Researcher: An arginine on a strand stands out at this site on the target, an ArsR family transcriptional regulator from Nitrososphaerota.

The target sequence, possibly a single domain, is: MLLQANAVFERMQENILSDEITRLFKEKDFIELNECWLLINHRETMKRILRCYGDQVKREILTTVSETPMTISKIIEKTGFPTSTIYREVDELVADGLLFRSGYSKSAKKTAVKLMALIQNMKVEIDGNHISVLVKTNNAYNDVFGI

The starting minibinder, 79 residues long, is: SEKEVKKIVEEQSKLLTKMAQMYVSTGSIDEELLEEIVEQFAQFIEFMEENGKDNTKIGKKIQRIYKFLKRNLEELQAN

Computed backbone of the complex, before any changes:
Amino acid sequence: MLLQANAVFERMQENILSDEITRLFKEKDFIELNECWLLINHRETMKRILRCYGDQVKREILTTVSETPMTISKIIEKTGFPTSTIYREVDELVADGLLFRSGYSKSAKKTAVKLMALIQNMKVEIDGNHISVLVKTNNAYNDVFGI
Amino acid sequence: SEKEVKKIVEEQSKLLTKMAQMYVSTGSIDEELLEEIVEQFAQFIEFMEENGKDNTKIGKKIQRIYKFLKRNLEELQAN
């Protein structure tokens, strides 16, 4: 029933707040420049993106899953970082909204989520005291949620 | 009326799209929530089909998101 959607949405909002997970980009946090490029117009969002991409381990994870969704096991294999490091860094990236769910993989013992980077490309310009950040969202994300 | 159907389609499509975006951005796995979201998409697609709105730009977008979520749900439930 169409009227049930509002109830489901309200429960999602409660659950998301309980899980402390928020989307990276709120509608007012950016200015859409063209089909795929966003100018980040919100200071806290810009700082979160820059913090994550400034960290070598986080950046390598994000680059690894930019074109192909992967489970954490596959990310460990591809990056070569210690298991505990990848689990911690992936948890932080998910909490910051830079990874999104794009499928699941079943092994003999359990189901594992596949993760993909929300940002495909980024441009940063520093001109004196001014910093501007442009991001291109992932084509896989845009293919589902785009126009 | 046609005006009322158009308003419902626009309002519901925004709501369901936002729900799907919120779901894919969370870190937790919740099969029951995904099942509920998928069911809401299925019901809305049925409504659009009954009202001749399924081949519109909005209708095609909703069906695209539905297929993505449905595939995710099937993968999550696979043995």

How do they meet?

Modeller: Every structure here, and every gain, loss or lack of change, is computed rather than measured. That arginine, target R101, hydrogen-bonds with the end of binder helix 1 and the following loop. Binder helices 1 and 2 lie against the target's N-terminal helix, while helix 3 reaches target Y104, V144 and F145.

Researcher: What does the binder substitution S25P do at the end of helix 1?

Modeller: It underperforms the starting design in silico. The serine only grazes target V94, yet with proline the binder cannot be placed reliably. Proline may distort the backbone beside binder V24, which pairs with the backbone of target R101.

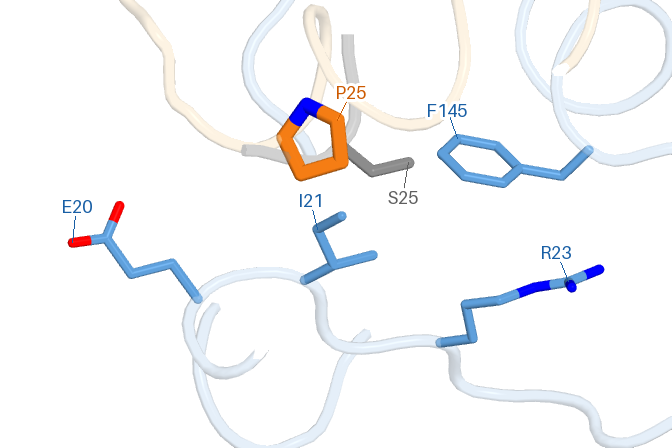
S25P, with the old side chain gray, the new one orange, and target E20, I21, R23 and F145 blue. Throughout, dashed lines are the polar contacts of just the one model drawn; the text goes by what most predictions agree on, which may be fewer bonds.

Researcher: And Q43M in helix 2 with L76V in helix 3?

Modeller: The pair is predicted to be tolerated, with no real change, so the starting design stays. Methionine rests against target M1 as glutamine does. Valine keeps leucine's contact with target Y104 but no longer reaches T111.

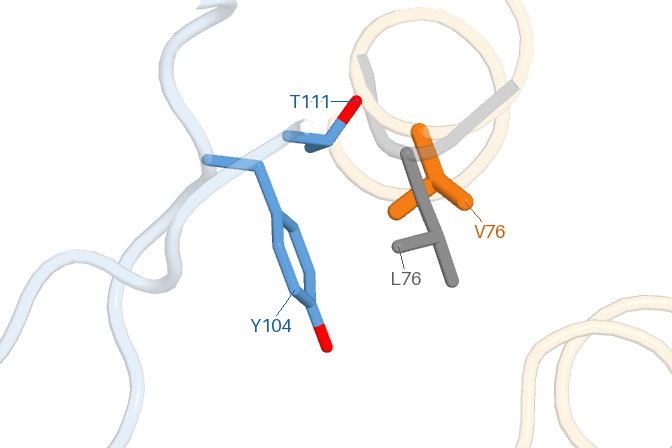
L76V beside target Y104 and T111.

Researcher: What about R64T with F68V, both in helix 3?

Modeller: This candidate scores below the start. Originally, R64 hydrogen-bonds to the backbone of target D143 and G146, and F68 lies against target S102 and V144. The candidate has no dependable placement. The shorter side chains may fail to reach this patch, but their effects cannot be separated.

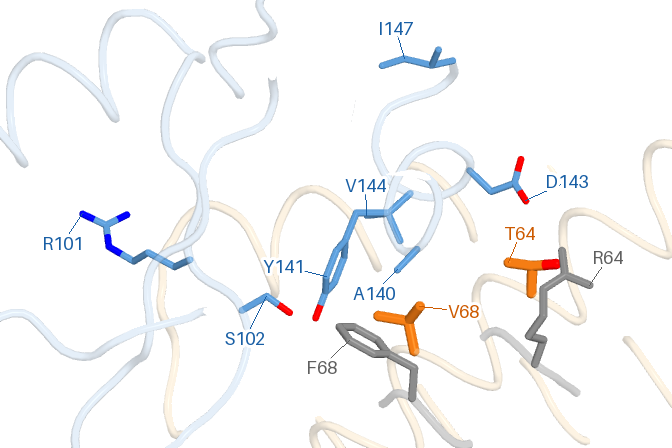
R64T and F68V with target residues including S102, D143 and V144.

Researcher: How does I37F in helix 2 fare?

Modeller: Predicted affinity is lower. Isoleucine sits against target M12, whereas phenylalanine only brushes V8 and M12. Binder Y23, T26 and S28 also lose hydrogen bonds to target R101, although G27 gains one. The ring probably fits this space poorly.

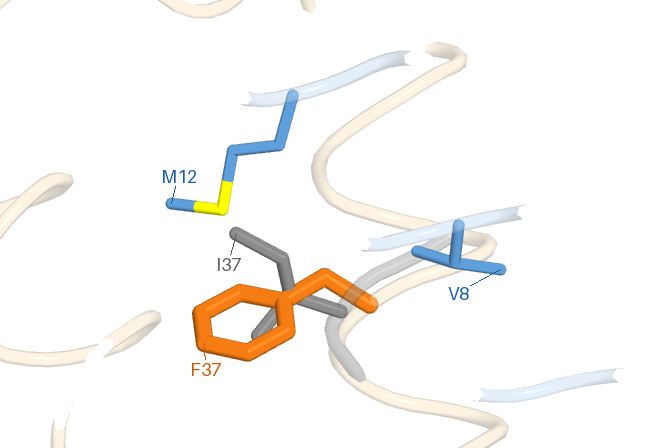
I37F next to target V8 and M12.

Researcher: And N79Q, at the binder's C terminus?

Modeller: It is predicted to diminish binding. Either amide makes only glancing contact with target K106, so the local contacts don't explain the result. Elsewhere, binder A20 and I65 lose their packing against target F145, which may contribute.

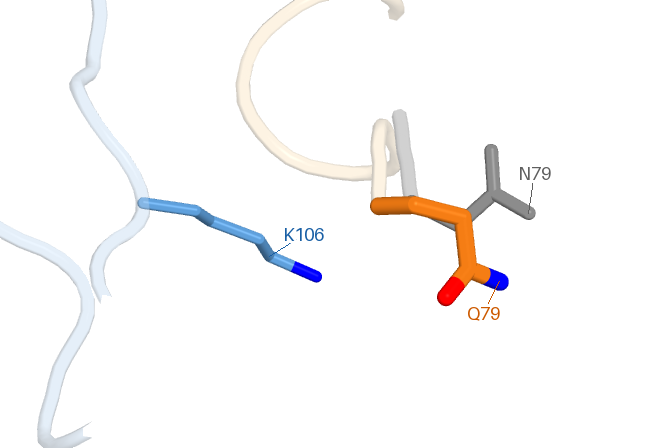
N79Q near target K106, with the old binder laid onto the new pose.

Researcher: What happens with Q12I and A20T in helix 1?

Modeller: Together they score far below the start. Beforehand, Q12 skims target L2 and A5, and A20 nestles against target F145; afterwards, no trustworthy arrangement emerges. A branched threonine might crowd F145, though neither substitution is tested alone.

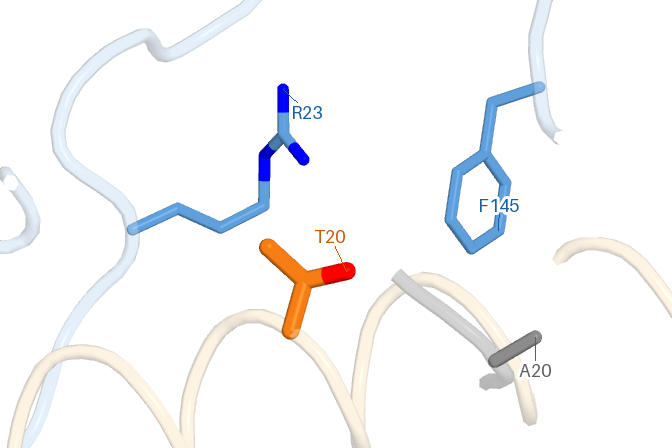
A20T near target R23 and F145, with the candidate laid onto the earlier design's pose.

Researcher: What does E75L do in helix 3?

Modeller: It is predicted to be damaging. The glutamate hydrogen-bonds to the backbone of target Y104, and with leucine the binder's position becomes uncertain. A hydrocarbon side chain cannot make that bond, which plausibly helps locate helix 3.

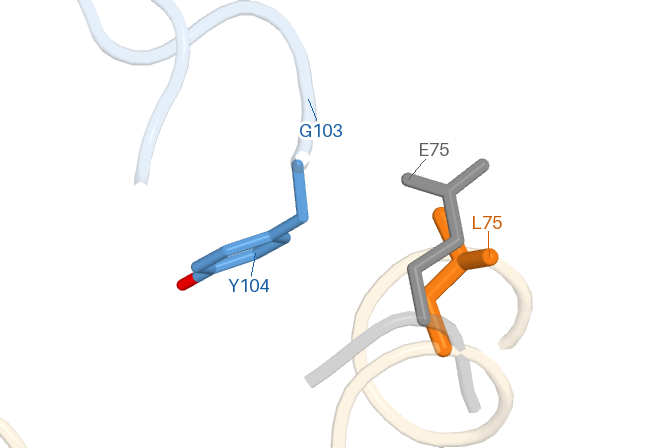
E75L alongside target G103 and Y104.

Researcher: And I65Y with A78W, in the same helix?

Modeller: Predicted affinity is much lower. In the start, I65 contacts target V144 and F145, and the backbone of A78 hydrogen-bonds to target K106. The candidate yields no convincing complex. Either large ring could be too bulky for its position.

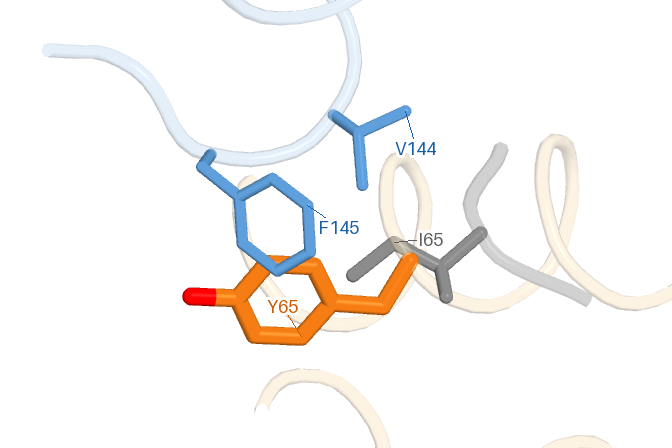
I65Y with target V144 and F145.

Researcher: How about G27L, in the loop after helix 1?

Modeller: It outperforms the start in silico and becomes the best design so far. Glycine hardly reaches target V94 and R101, whereas leucine settles against target V94 and L115. Covering this hydrophobic patch is the likely benefit, and L27 is carried forward.

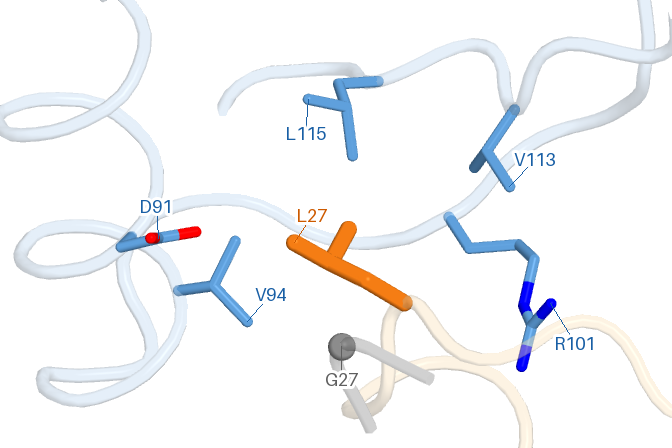
G27L among target D91, V94, R101, V113 and L115.

Researcher: What comes of adding E32S in helix 2 and N72A in helix 3?

Modeller: The candidate scores about level with the G27L design, and neither substitution is kept. Binder position 32 has no stable target contact either way. Alanine gives up asparagine's hydrogen bond to the backbone of target G103 but still touches Y104. New hydrogen bonds from binder N79 to target S107 and T111 may compensate.

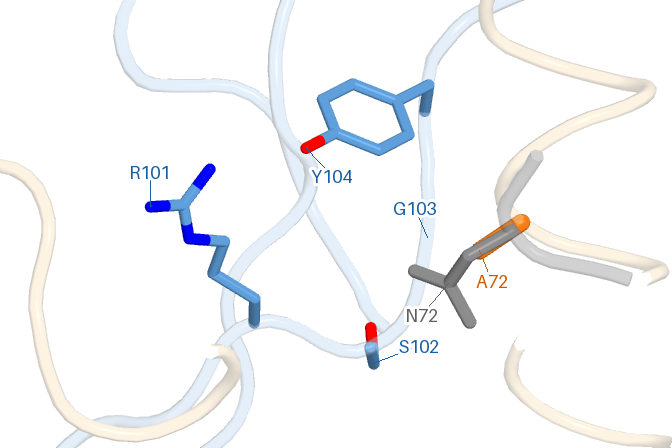
N72A beside target R101, S102, G103 and Y104.

Researcher: And K18S in helix 1?

Modeller: It is predicted to boost binding, and joins G27L in the best design so far. Lysine leans on target F9, while serine scarcely meets it, so the local contact doesn't explain the gain. The binder's loop also adjusts: I29 gains a backbone hydrogen bond to target R101, T26 and S28 lose bonds to it, and L27 leaves target L115.

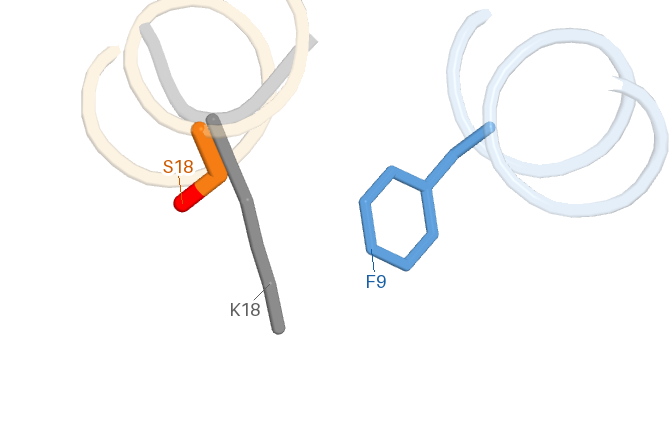
K18S next to target F9.

Researcher: What does V24I do, late in helix 1?

Modeller: It scores below the best design so far. Isoleucine retains valine's packing against target F100 and F145 and its backbone pairing with R101, and also reaches Y141. However, binder I29 loses its bond to target R101 as T26 and S28 regain theirs. The extra carbon may nudge the loop into a less favorable arrangement.

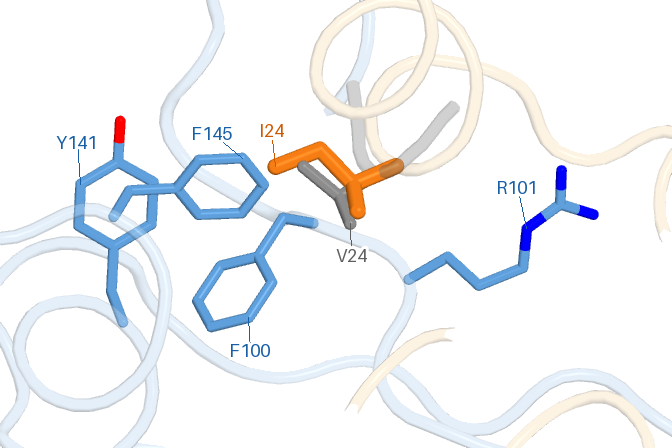
V24I among target F100, R101, Y141 and F145.

Researcher: How does Q40W in helix 2 compare?

Modeller: Its predicted affinity is lower. Glutamine lies along target Q4, A5 and V8 and hydrogen-bonds to the A5 backbone. Tryptophan keeps only the A5 packing, and binder L15 loses contact with target A5 and N6. A slender polar side chain seems to suit this close approach between helices.

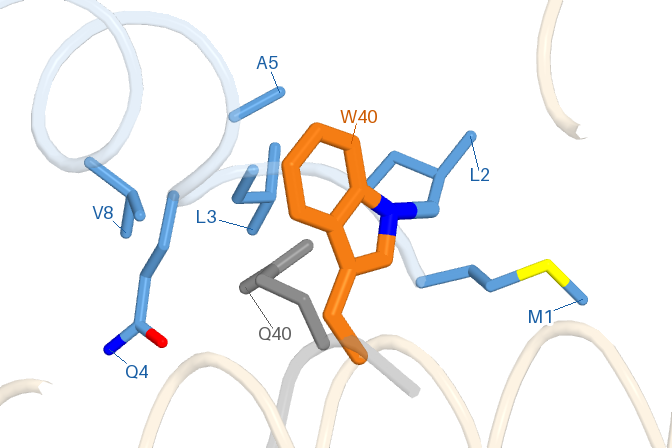
Q40W with target residues including Q4, A5 and V8.

Researcher: What about F47Y in helix 2 with L76W in helix 3?

Modeller: The pair is predicted to be advantageous, and both enter the best design so far. By this stage F47 has no lasting target contact, whereas tyrosine reaches target M1. Tryptophan meets target Y104 and T111 as leucine does, perhaps covering them more fully. Elsewhere, binder S25 gains a hydrogen bond to the backbone of target T22, and binder T26 gains one to target E20. Neither substitution can take the credit alone.

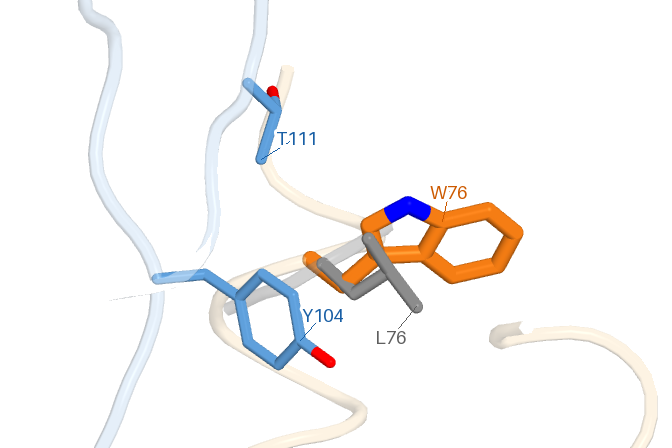
L76W beside target Y104 and T111.

Researcher: And M19Y in helix 1 with E75N in helix 3?

Modeller: This candidate underperforms the best design so far by a wide margin in silico. Tyrosine contacts target V8, F9 and M12 just as methionine does, but binder L15 loses target N6 and F9, suggesting crowding. Asparagine still touches target Y104 but lacks glutamate's hydrogen bond to its backbone. Either change could be responsible.

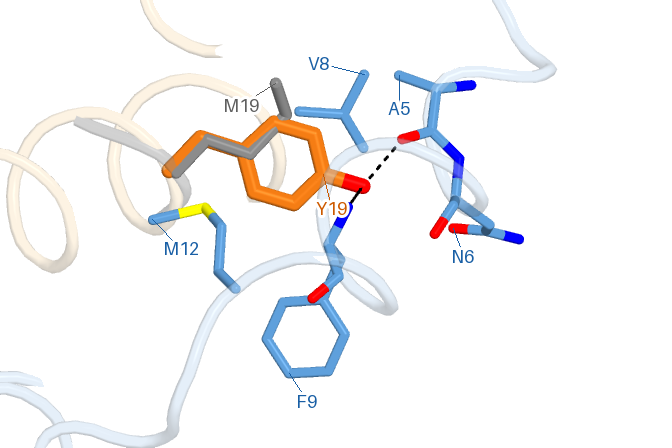
M19Y among target A5, N6, V8, F9 and M12.

Researcher: What happens with E31A in helix 2 and E75F in helix 3?

Modeller: They are predicted to diminish binding greatly. In the best design so far, E31 forms a salt bridge with target R101, and both touches and hydrogen-bonds to target Y104; alanine keeps none of this. Phenylalanine rests against target Y104 and K106, and its backbone bonds to T111, but glutamate's bond to the Y104 backbone is gone. The added packing apparently cannot replace the polar contacts, although the two effects are not isolated.

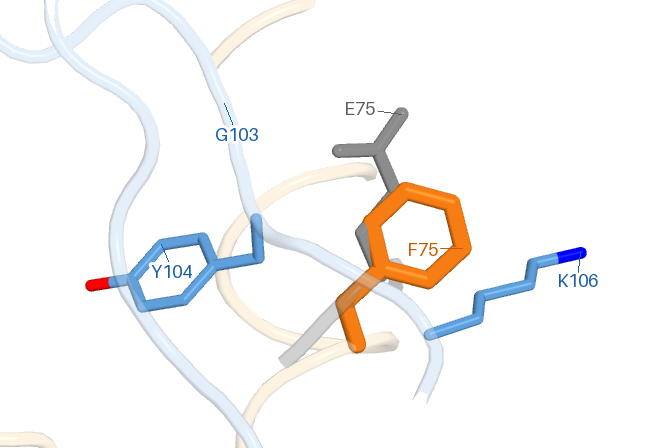
E75F with target G103, Y104 and K106.

Researcher: Which design comes out best overall?

Modeller: The one carrying G27L, K18S, F47Y and L76W. It scores far above the start, and its interface is predicted with confidence.

Its sequence is: SEKEVKKIVEEQSKLLTSMAQMYVSTLSIDEELLEEIVEQFAQFIEYMEENGKDNTKIGKKIQRIYKFLKRNLEEWQAN

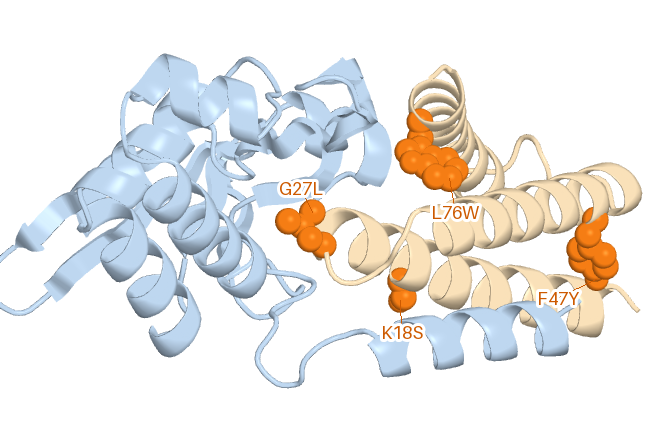
The whole final complex, with the target pale blue, the binder pale orange, and side chains that differ from the start as orange spheres.

Researcher: So what does this target want from a binder?

Modeller: The predictions favor hydrophobic packing held in place by specific polar contacts. Binder L15, M19, M22, L33 and I37 cover the target's N-terminal helix around F9 and M12, with binder Q40 bonding to its backbone. Binder A20, V24, I65 and F68 cover the patch around target V144 and F145. At target R101 and Y104, the modelled interface uses backbone bonds from binder V24 and its neighbors, plus glutamates at 31 and 75. Every candidate replacing E75 scores lower, though only E75L isolates that position.

The predictions also favor leucine at binder position 27 against target V94, a small serine at 18, and tyrosine at 47 together with tryptophan at 76. They disfavor proline at 25, glutamine at 79, and the bulkier residues tried at 24, 37 and 40. Paired substitutions suggest, less firmly, avoiding larger side chains at 19, 20, 65 and 78 and shorter ones at 64 and 68. Added bulk seems most useful where target surface lies uncovered, and risky where the binder already fits closely.